# Nanobody variants against a DUF4440 domain-containing protein

The target was a DUF4440 domain-containing protein from Geodermatophilaceae. Its binding site combined a helix, several strands and nearby loops, with aromatic and aliphatic side chains alongside acidic ones.

Target sequence: MARSDIDALNQTFEQGLEKGDADMVASVYAPDARLFPPGSDVVEGSAIRDFWQGAIDSGMGGGLETESLEEHGDIAVEQGRYVLRAAGDVVERGKYVVVHRQQPDGTWRFGLDIWNSSDPSASPA

Starting nanobody (VHH) sequence: QLQLQESGPGLVKPSETLSLTCTVSGGSINDRRDLWGWIRQPPGKGLEWIGHIFYKGSTHYNPSLENRVTISVDTSKNQFSLKLSSVTAADTAVYYCARGRIFQFNSEHRGQGTLVTVSS

Residues are numbered sequentially along each chain, not by an antibody scheme. The site included the target's Pro38–Gly39 loop, the helical stretch from Asp50 to Ser58, the nearby Met60, and strand residues such as Tyr82, Leu84, Asp89, Val91, Glu92 and Trp115. Both chains had a serine at position 58.

Each mutant was built on the incumbent, the best design up to that point, and compared with it. All structures and outcomes were computed from predicted models of the interface, not measured.

## 1. Ile102 to Leu

Changing Ile102 to Leu in CDR3 greatly reduced predicted binding. The isoleucine had rested against the target's Met60 and Val91, whereas the mutant could not be placed on the target reliably. The two side chains are equal in size and similarly hydrophobic, so the position of the branch probably mattered, either for fit or for the shape of the loop.

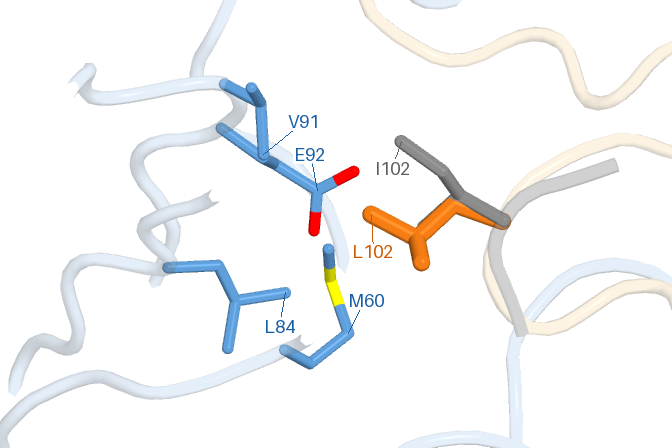
Ile102 to Leu, with the old side chain in gray, the new one in orange, and target residues Met60, Leu84, Val91 and Glu92 in blue. In every panel, a dashed line is a polar contact in that particular model; the description keeps to bonds found in a majority of the models.

## 2. Asn30 to Ser

With Asn30 to Ser in CDR1, predicted binding was essentially unchanged. Neither residue made a consistent contact with the target, which may explain the tolerance. The binder's Ile102 lost its contact with target Val91 at no evident cost, and the incumbent stayed.

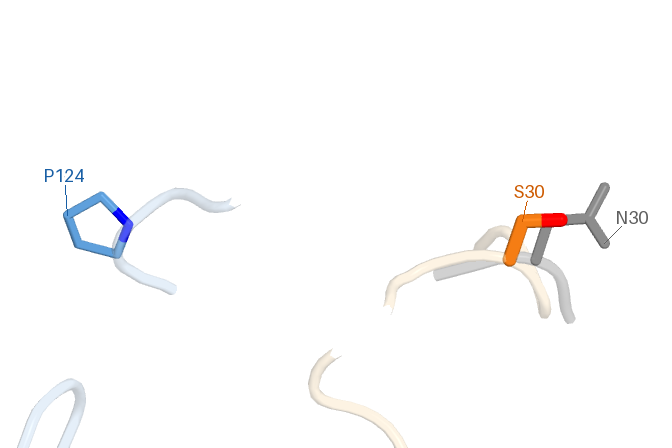
Asn30 to Ser, shown with target Pro124.

## 3. Arg32 to Tyr and Phe105 to Thr

This mutant combined Arg32 to Tyr in CDR1 with Phe105 to Thr in CDR3, and was far inferior by the score. Arg32 had formed a salt bridge with target Asp119 and touched Ala122, while Phe105 had covered the target's Gly54, Ala55, Ser58 and Met60. No dependable complex was predicted afterward. A charge pair and a broad nonpolar face were removed together, so their separate costs could not be read from this mutant.

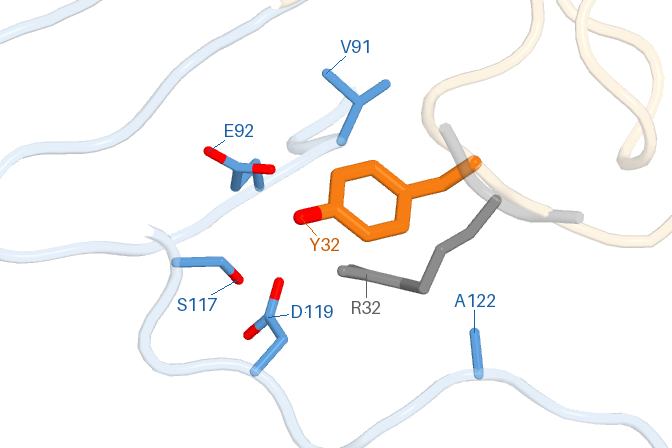
Arg32 to Tyr, laid onto the earlier design's pose, with target Val91, Glu92, Ser117, Asp119 and Ala122.

## 4. Leu35 to Arg and Ser58 to Asn

Computed binding went down when the binder took Leu35 to Arg in CDR1 together with Ser58 to Asn in CDR2. Leu35 had only grazed the target's Ser58 and Met60, and the binder's Ser58 had hydrogen-bonded to target Asp89. The mutant's placement was uncertain. A charge near the nonpolar methionine may have been unfavorable, although this pairing isolated neither substitution.

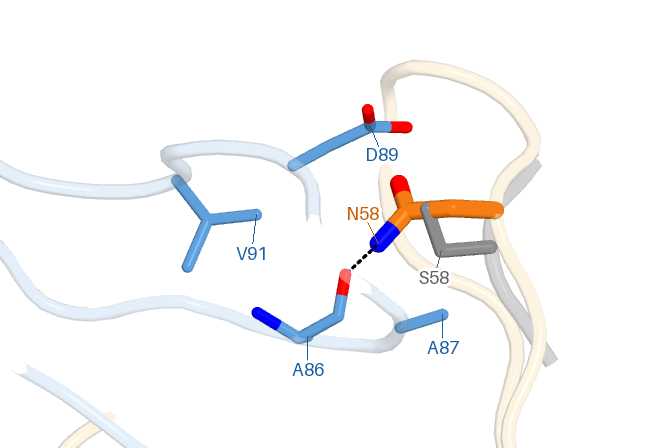
The binder's Ser58 to Asn, with target Ala86, Ala87, Asp89 and Val91.

## 5. Gln104 to Trp

Gln104 to Trp in CDR3 sent computed binding sharply down. The glutamine had lain against target Gly39 and hydrogen-bonded to its backbone, but tryptophan gave no convincing bound arrangement. A rigid indole probably could not reproduce the close approach of a slim, flexible amide to that loop.

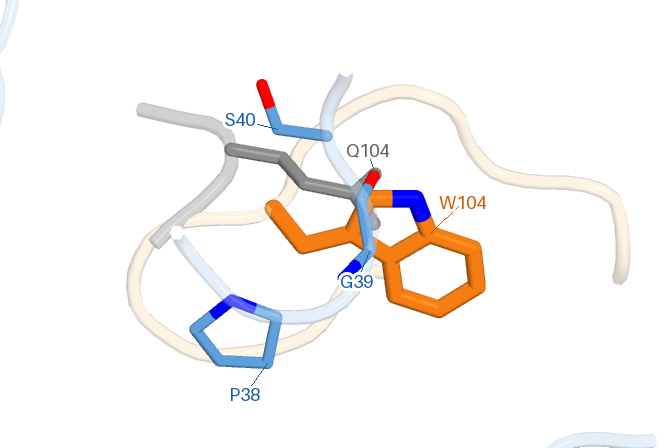
Gln104 to Trp, beside target Pro38, Gly39 and Ser40.

## 6. Leu35 to Val

The Leu35 to Val mutant was much inferior by the score. Leucine had made only marginal contact with the target's Ser58 and Met60, yet shortening it left the complex poorly defined. Those contacts did not explain so large a loss; an effect on the support of neighboring binder loops was one possibility.

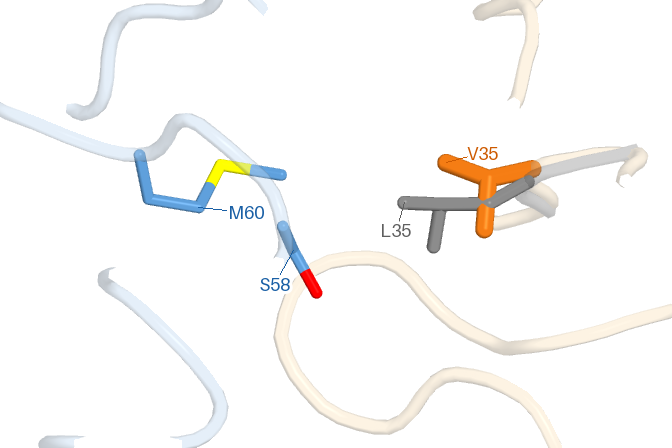
Leu35 to Val, overlaid on the earlier design's pose, with target Ser58 and Met60.

## 7. Phe105 to Val

Predicted binding fell steeply with Phe105 to Val. The ring had lain across Gly54, Ala55 and Ser58 of the target helix and reached Met60, and without it no reliable binding mode emerged. Small residues leave a helix surface open to a broad, flat side chain. Valine was hydrophobic too, but probably too short to cover that surface, as threonine may have been in mutant 3.

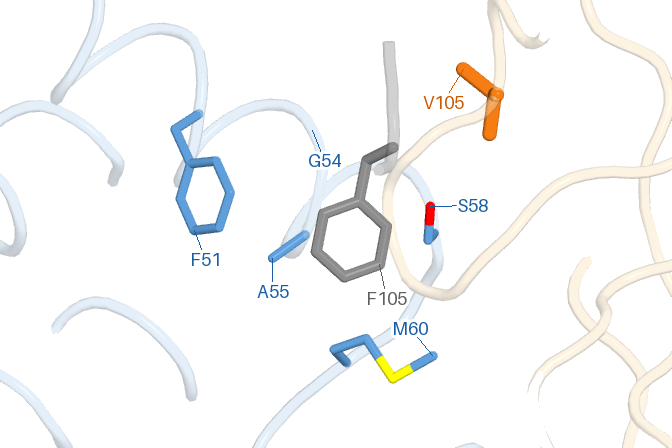
Phe105 to Val, placed on the earlier design's pose, with target Phe51, Gly54, Ala55, Ser58 and Met60.

## 8. Phe54 to Ile

Substituting Phe54 to Ile in CDR2 reduced predicted binding. Phenylalanine had spanned a nonpolar patch formed by the target's Met60, Ala86 and Val91, while the mutant had no well-defined position on the target. A smaller, branched side chain presumably bridged those residues less well than a ring.

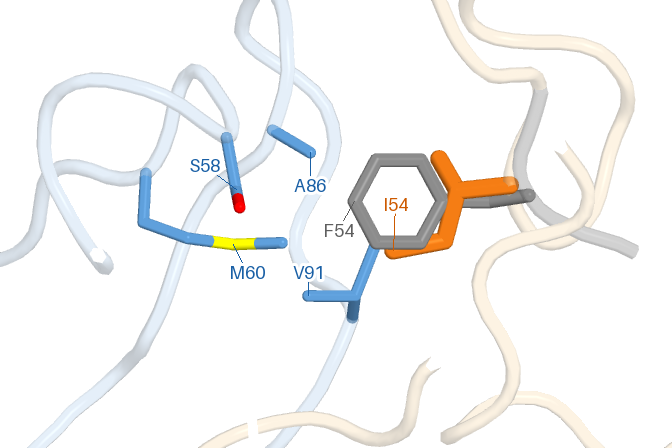
Phe54 to Ile, with target Ser58, Met60, Ala86 and Val91.

## 9. Phe103 to Trp

Phe103 to Trp in CDR3 greatly improved predicted binding, and the mutant became the incumbent. Phenylalanine had sat among the target's Pro38, Phe51, Tyr82, Leu84 and Trp115. Tryptophan kept all of these, reached target Trp52 and formed a hydrogen bond to Glu92.

The larger ring probably filled this mostly aromatic pocket more completely, and its NH offered the acidic side chain a donor that phenylalanine lacks. The gain came even though the binder's Ile102 lost contact with target Met60.

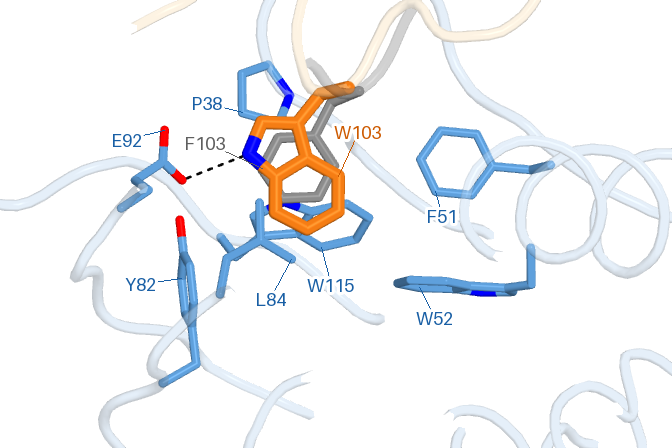
Phe103 to Trp, among target Pro38, Phe51, Trp52, Tyr82, Leu84, Glu92 and Trp115.

## 10. Ser58 to Lys

Changing the binder's Ser58 to Lys lowered computed binding. In the new incumbent, the serine touched target Ala86 and hydrogen-bonded to both its backbone and Asp89. Lysine instead lay against target Ala87 and Asp89, forming a salt bridge with the latter, while the binder's Arg32 lost its packing against target Asp119. The charge pair apparently did not repay these losses, perhaps because a long, charged side chain is costly to immobilize and to strip of water.

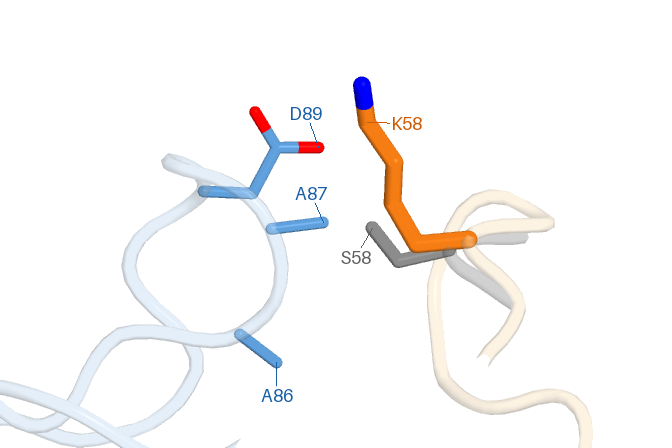
The binder's Ser58 to Lys, beside target Ala86, Ala87 and Asp89.

## 11. Arg33 to Ser

Arg33 to Ser in CDR1 left predicted binding about the same and was not carried forward. In the starting design, Arg33 had made a salt bridge with target Glu92 and a hydrogen bond to Ser117. In the incumbent, where the binder's Trp103 engaged Glu92, it had no persistent target contact, and neither did serine. There was probably little left to lose.

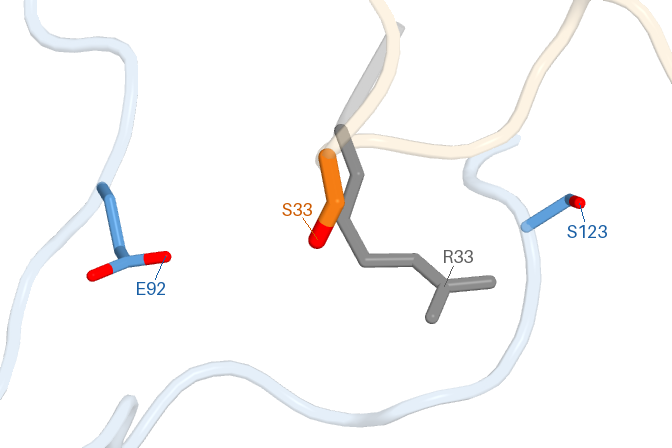
Arg33 to Ser, with target Glu92 and Ser123.

## 12. Tyr55 to Phe and Lys56 to Thr

Together, Tyr55 to Phe and Lys56 to Thr in CDR2 gave a mutant that was superior by the score, and both were kept. Tyr55 had lacked a stable target contact, and Lys56 had only brushed target Val90. Afterward, Phe55 rested against target Val91 and Thr56 against Asp89. A less polar ring and a shorter neighbor may have settled more closely on this strand, but neither substitution could be credited alone.

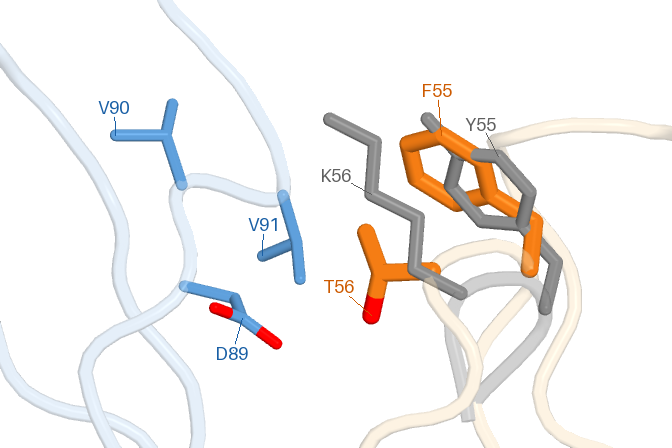
Tyr55 to Phe and Lys56 to Thr, with target Asp89, Val90 and Val91.

## 13. Gln104 to Pro

Predicted binding was strongly reduced by Gln104 to Pro. The packing and backbone hydrogen bond at target Gly39 gave way to a contact with Ser40. Elsewhere, the binder's Ile102 regained target Met60, but Trp103 lost target Tyr82. Proline restricts the backbone and may have shifted CDR3 in the pocket. Like tryptophan in mutant 5, it also lacked the side-chain amide that seemed to suit Gly39.

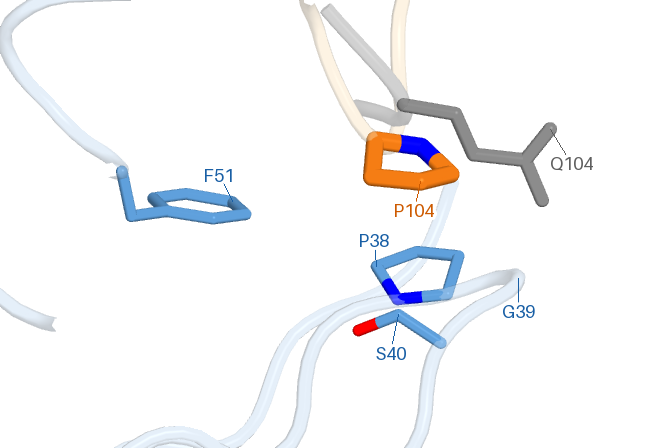
Gln104 to Pro, with target Pro38, Gly39, Ser40 and Phe51.

## 14. His52 to Tyr and Trp103 to Leu

Pairing His52 to Tyr in CDR2 with Trp103 to Leu in CDR3 drove computed binding far down. His52 had touched target Ser58 and hydrogen-bonded to its backbone, and Trp103 had occupied the aromatic pocket while bonding to target Glu92. The mutant yielded no trustworthy complex. Leucine probably underfilled the pocket and tyrosine may have crowded the helix end, but the effects were not separable.

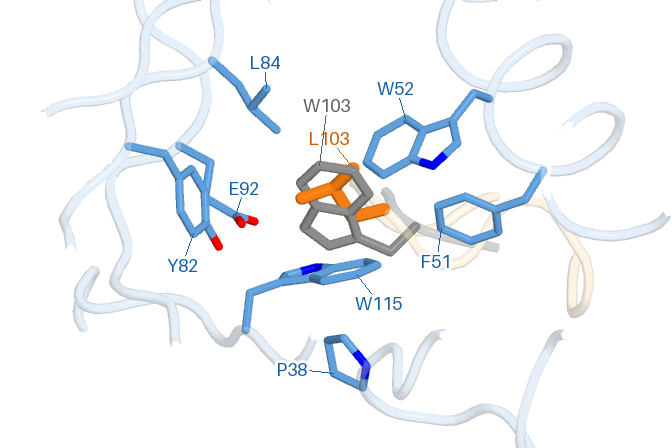
Trp103 to Leu, among target Pro38, Phe51, Trp52, Tyr82, Leu84, Glu92 and Trp115.

## 15. Trp103 to Gln

By the score, Trp103 to Gln was far inferior to the incumbent. Glutamine still touched the target's Pro38, Glu92 and Trp115, and hydrogen-bonded to Glu92 and Trp115. It lost Phe51, Trp52, Tyr82 and Leu84, however. This suggested that hydrogen bonds could not stand in for a large ring against the pocket's nonpolar walls.

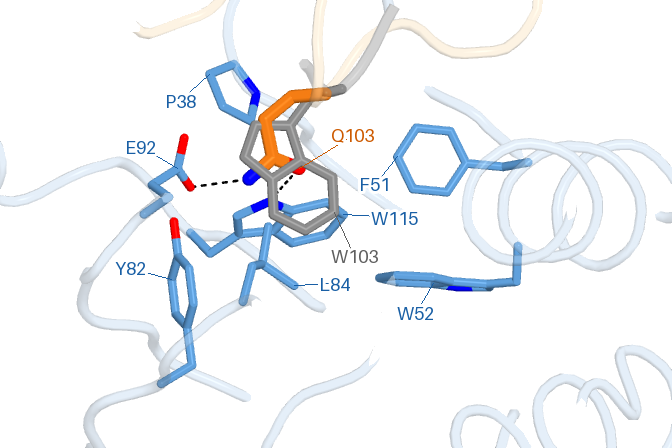
Trp103 to Gln, with target Pro38, Phe51, Trp52, Tyr82, Leu84, Glu92 and Trp115.

## 16. Leu35 to Tyr

Computed binding went up with Leu35 to Tyr, which was carried into the incumbent. Leucine had scarcely reached target Ser58, whereas tyrosine formed a hydrogen bond with it. A long, uncharged side chain with a polar tip appeared to suit this position. That reading also fitted the losses with the shorter valine and, less directly, with the double mutant containing arginine.

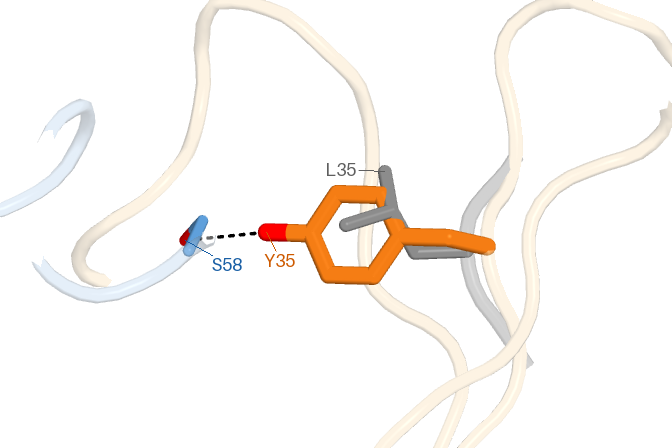
Leu35 to Tyr, beside target Ser58.

## 17. Ser58 to Asn

On its own, the binder's Ser58 to Asn left predicted binding roughly level, and serine was retained. Asparagine preserved the hydrogen bond to target Asp89, packed against that residue and bonded to the backbone of Ala87. Meanwhile, the binder's Phe54 lost contact with target Val91, possibly offsetting the additions. The result pointed to Arg35 as the likelier cause of the loss in mutant 4, although the surrounding sequence differed.

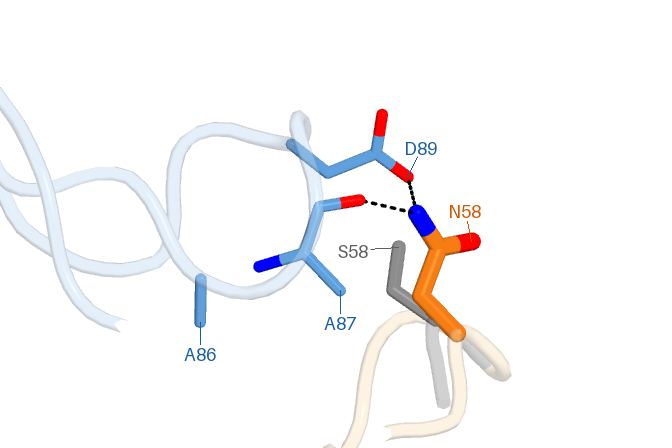
The binder's Ser58 to Asn, shown with target Ala86, Ala87 and Asp89.

## The best design

Mutant 16 ranked best overall, with predicted binding far above that of the start and a confidently modelled interface. It carried Leu35 to Tyr, Tyr55 to Phe, Lys56 to Thr and Phe103 to Trp.

Final sequence: QLQLQESGPGLVKPSETLSLTCTVSGGSINDRRDYWGWIRQPPGKGLEWIGHIFFTGSTHYNPSLENRVTISVDTSKNQFSLKLSSVTAADTAVYYCARGRIWQFNSEHRGQGTLVTVSS

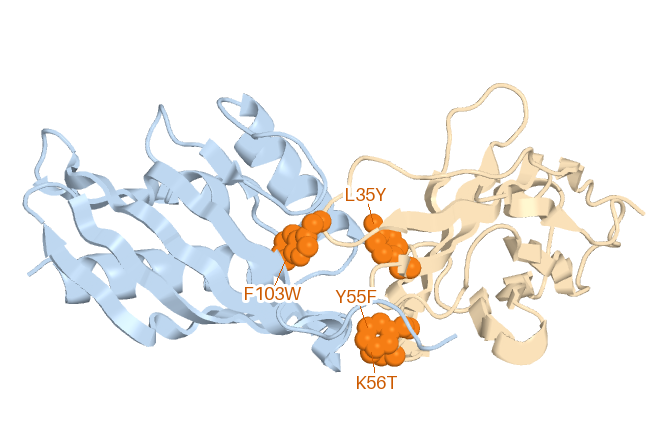
The whole final complex, with the target in pale blue, the binder in pale orange, and side chains that differ from the start as orange spheres.

## What the target wants from a binder

The predictions favored an interface centered on the binder's CDR3. Position 103 did best with tryptophan, which filled the aromatic pocket and bonded to target Glu92. Around it, they favored isoleucine at 102 against target Val91, glutamine at 104 for the Gly39 backbone, and phenylalanine at 105 across the helix.

Outside CDR3, they favored a ring at binder position 54 over the target's Met60, Ala86 and Val91, and tyrosine at 35 reaching target Ser58. Along the strand bearing target Asp89, they preferred Phe55 and Thr56 as a pair, with a small, neutral hydrogen-bonding residue at binder position 58. The binder's His52 and His60 bonded to the target backbone around the helix end, though neither was tested alone. Binder positions 30 and 33 tolerated serine.

The changes to avoid, by these predictions, were replacing the binder's rings at 54, 103 or 105 with smaller side chains, putting tryptophan or proline at 104, and trading serine for lysine at 58. Even the conservative-looking Ile102 to Leu and Leu35 to Val carried large predicted costs.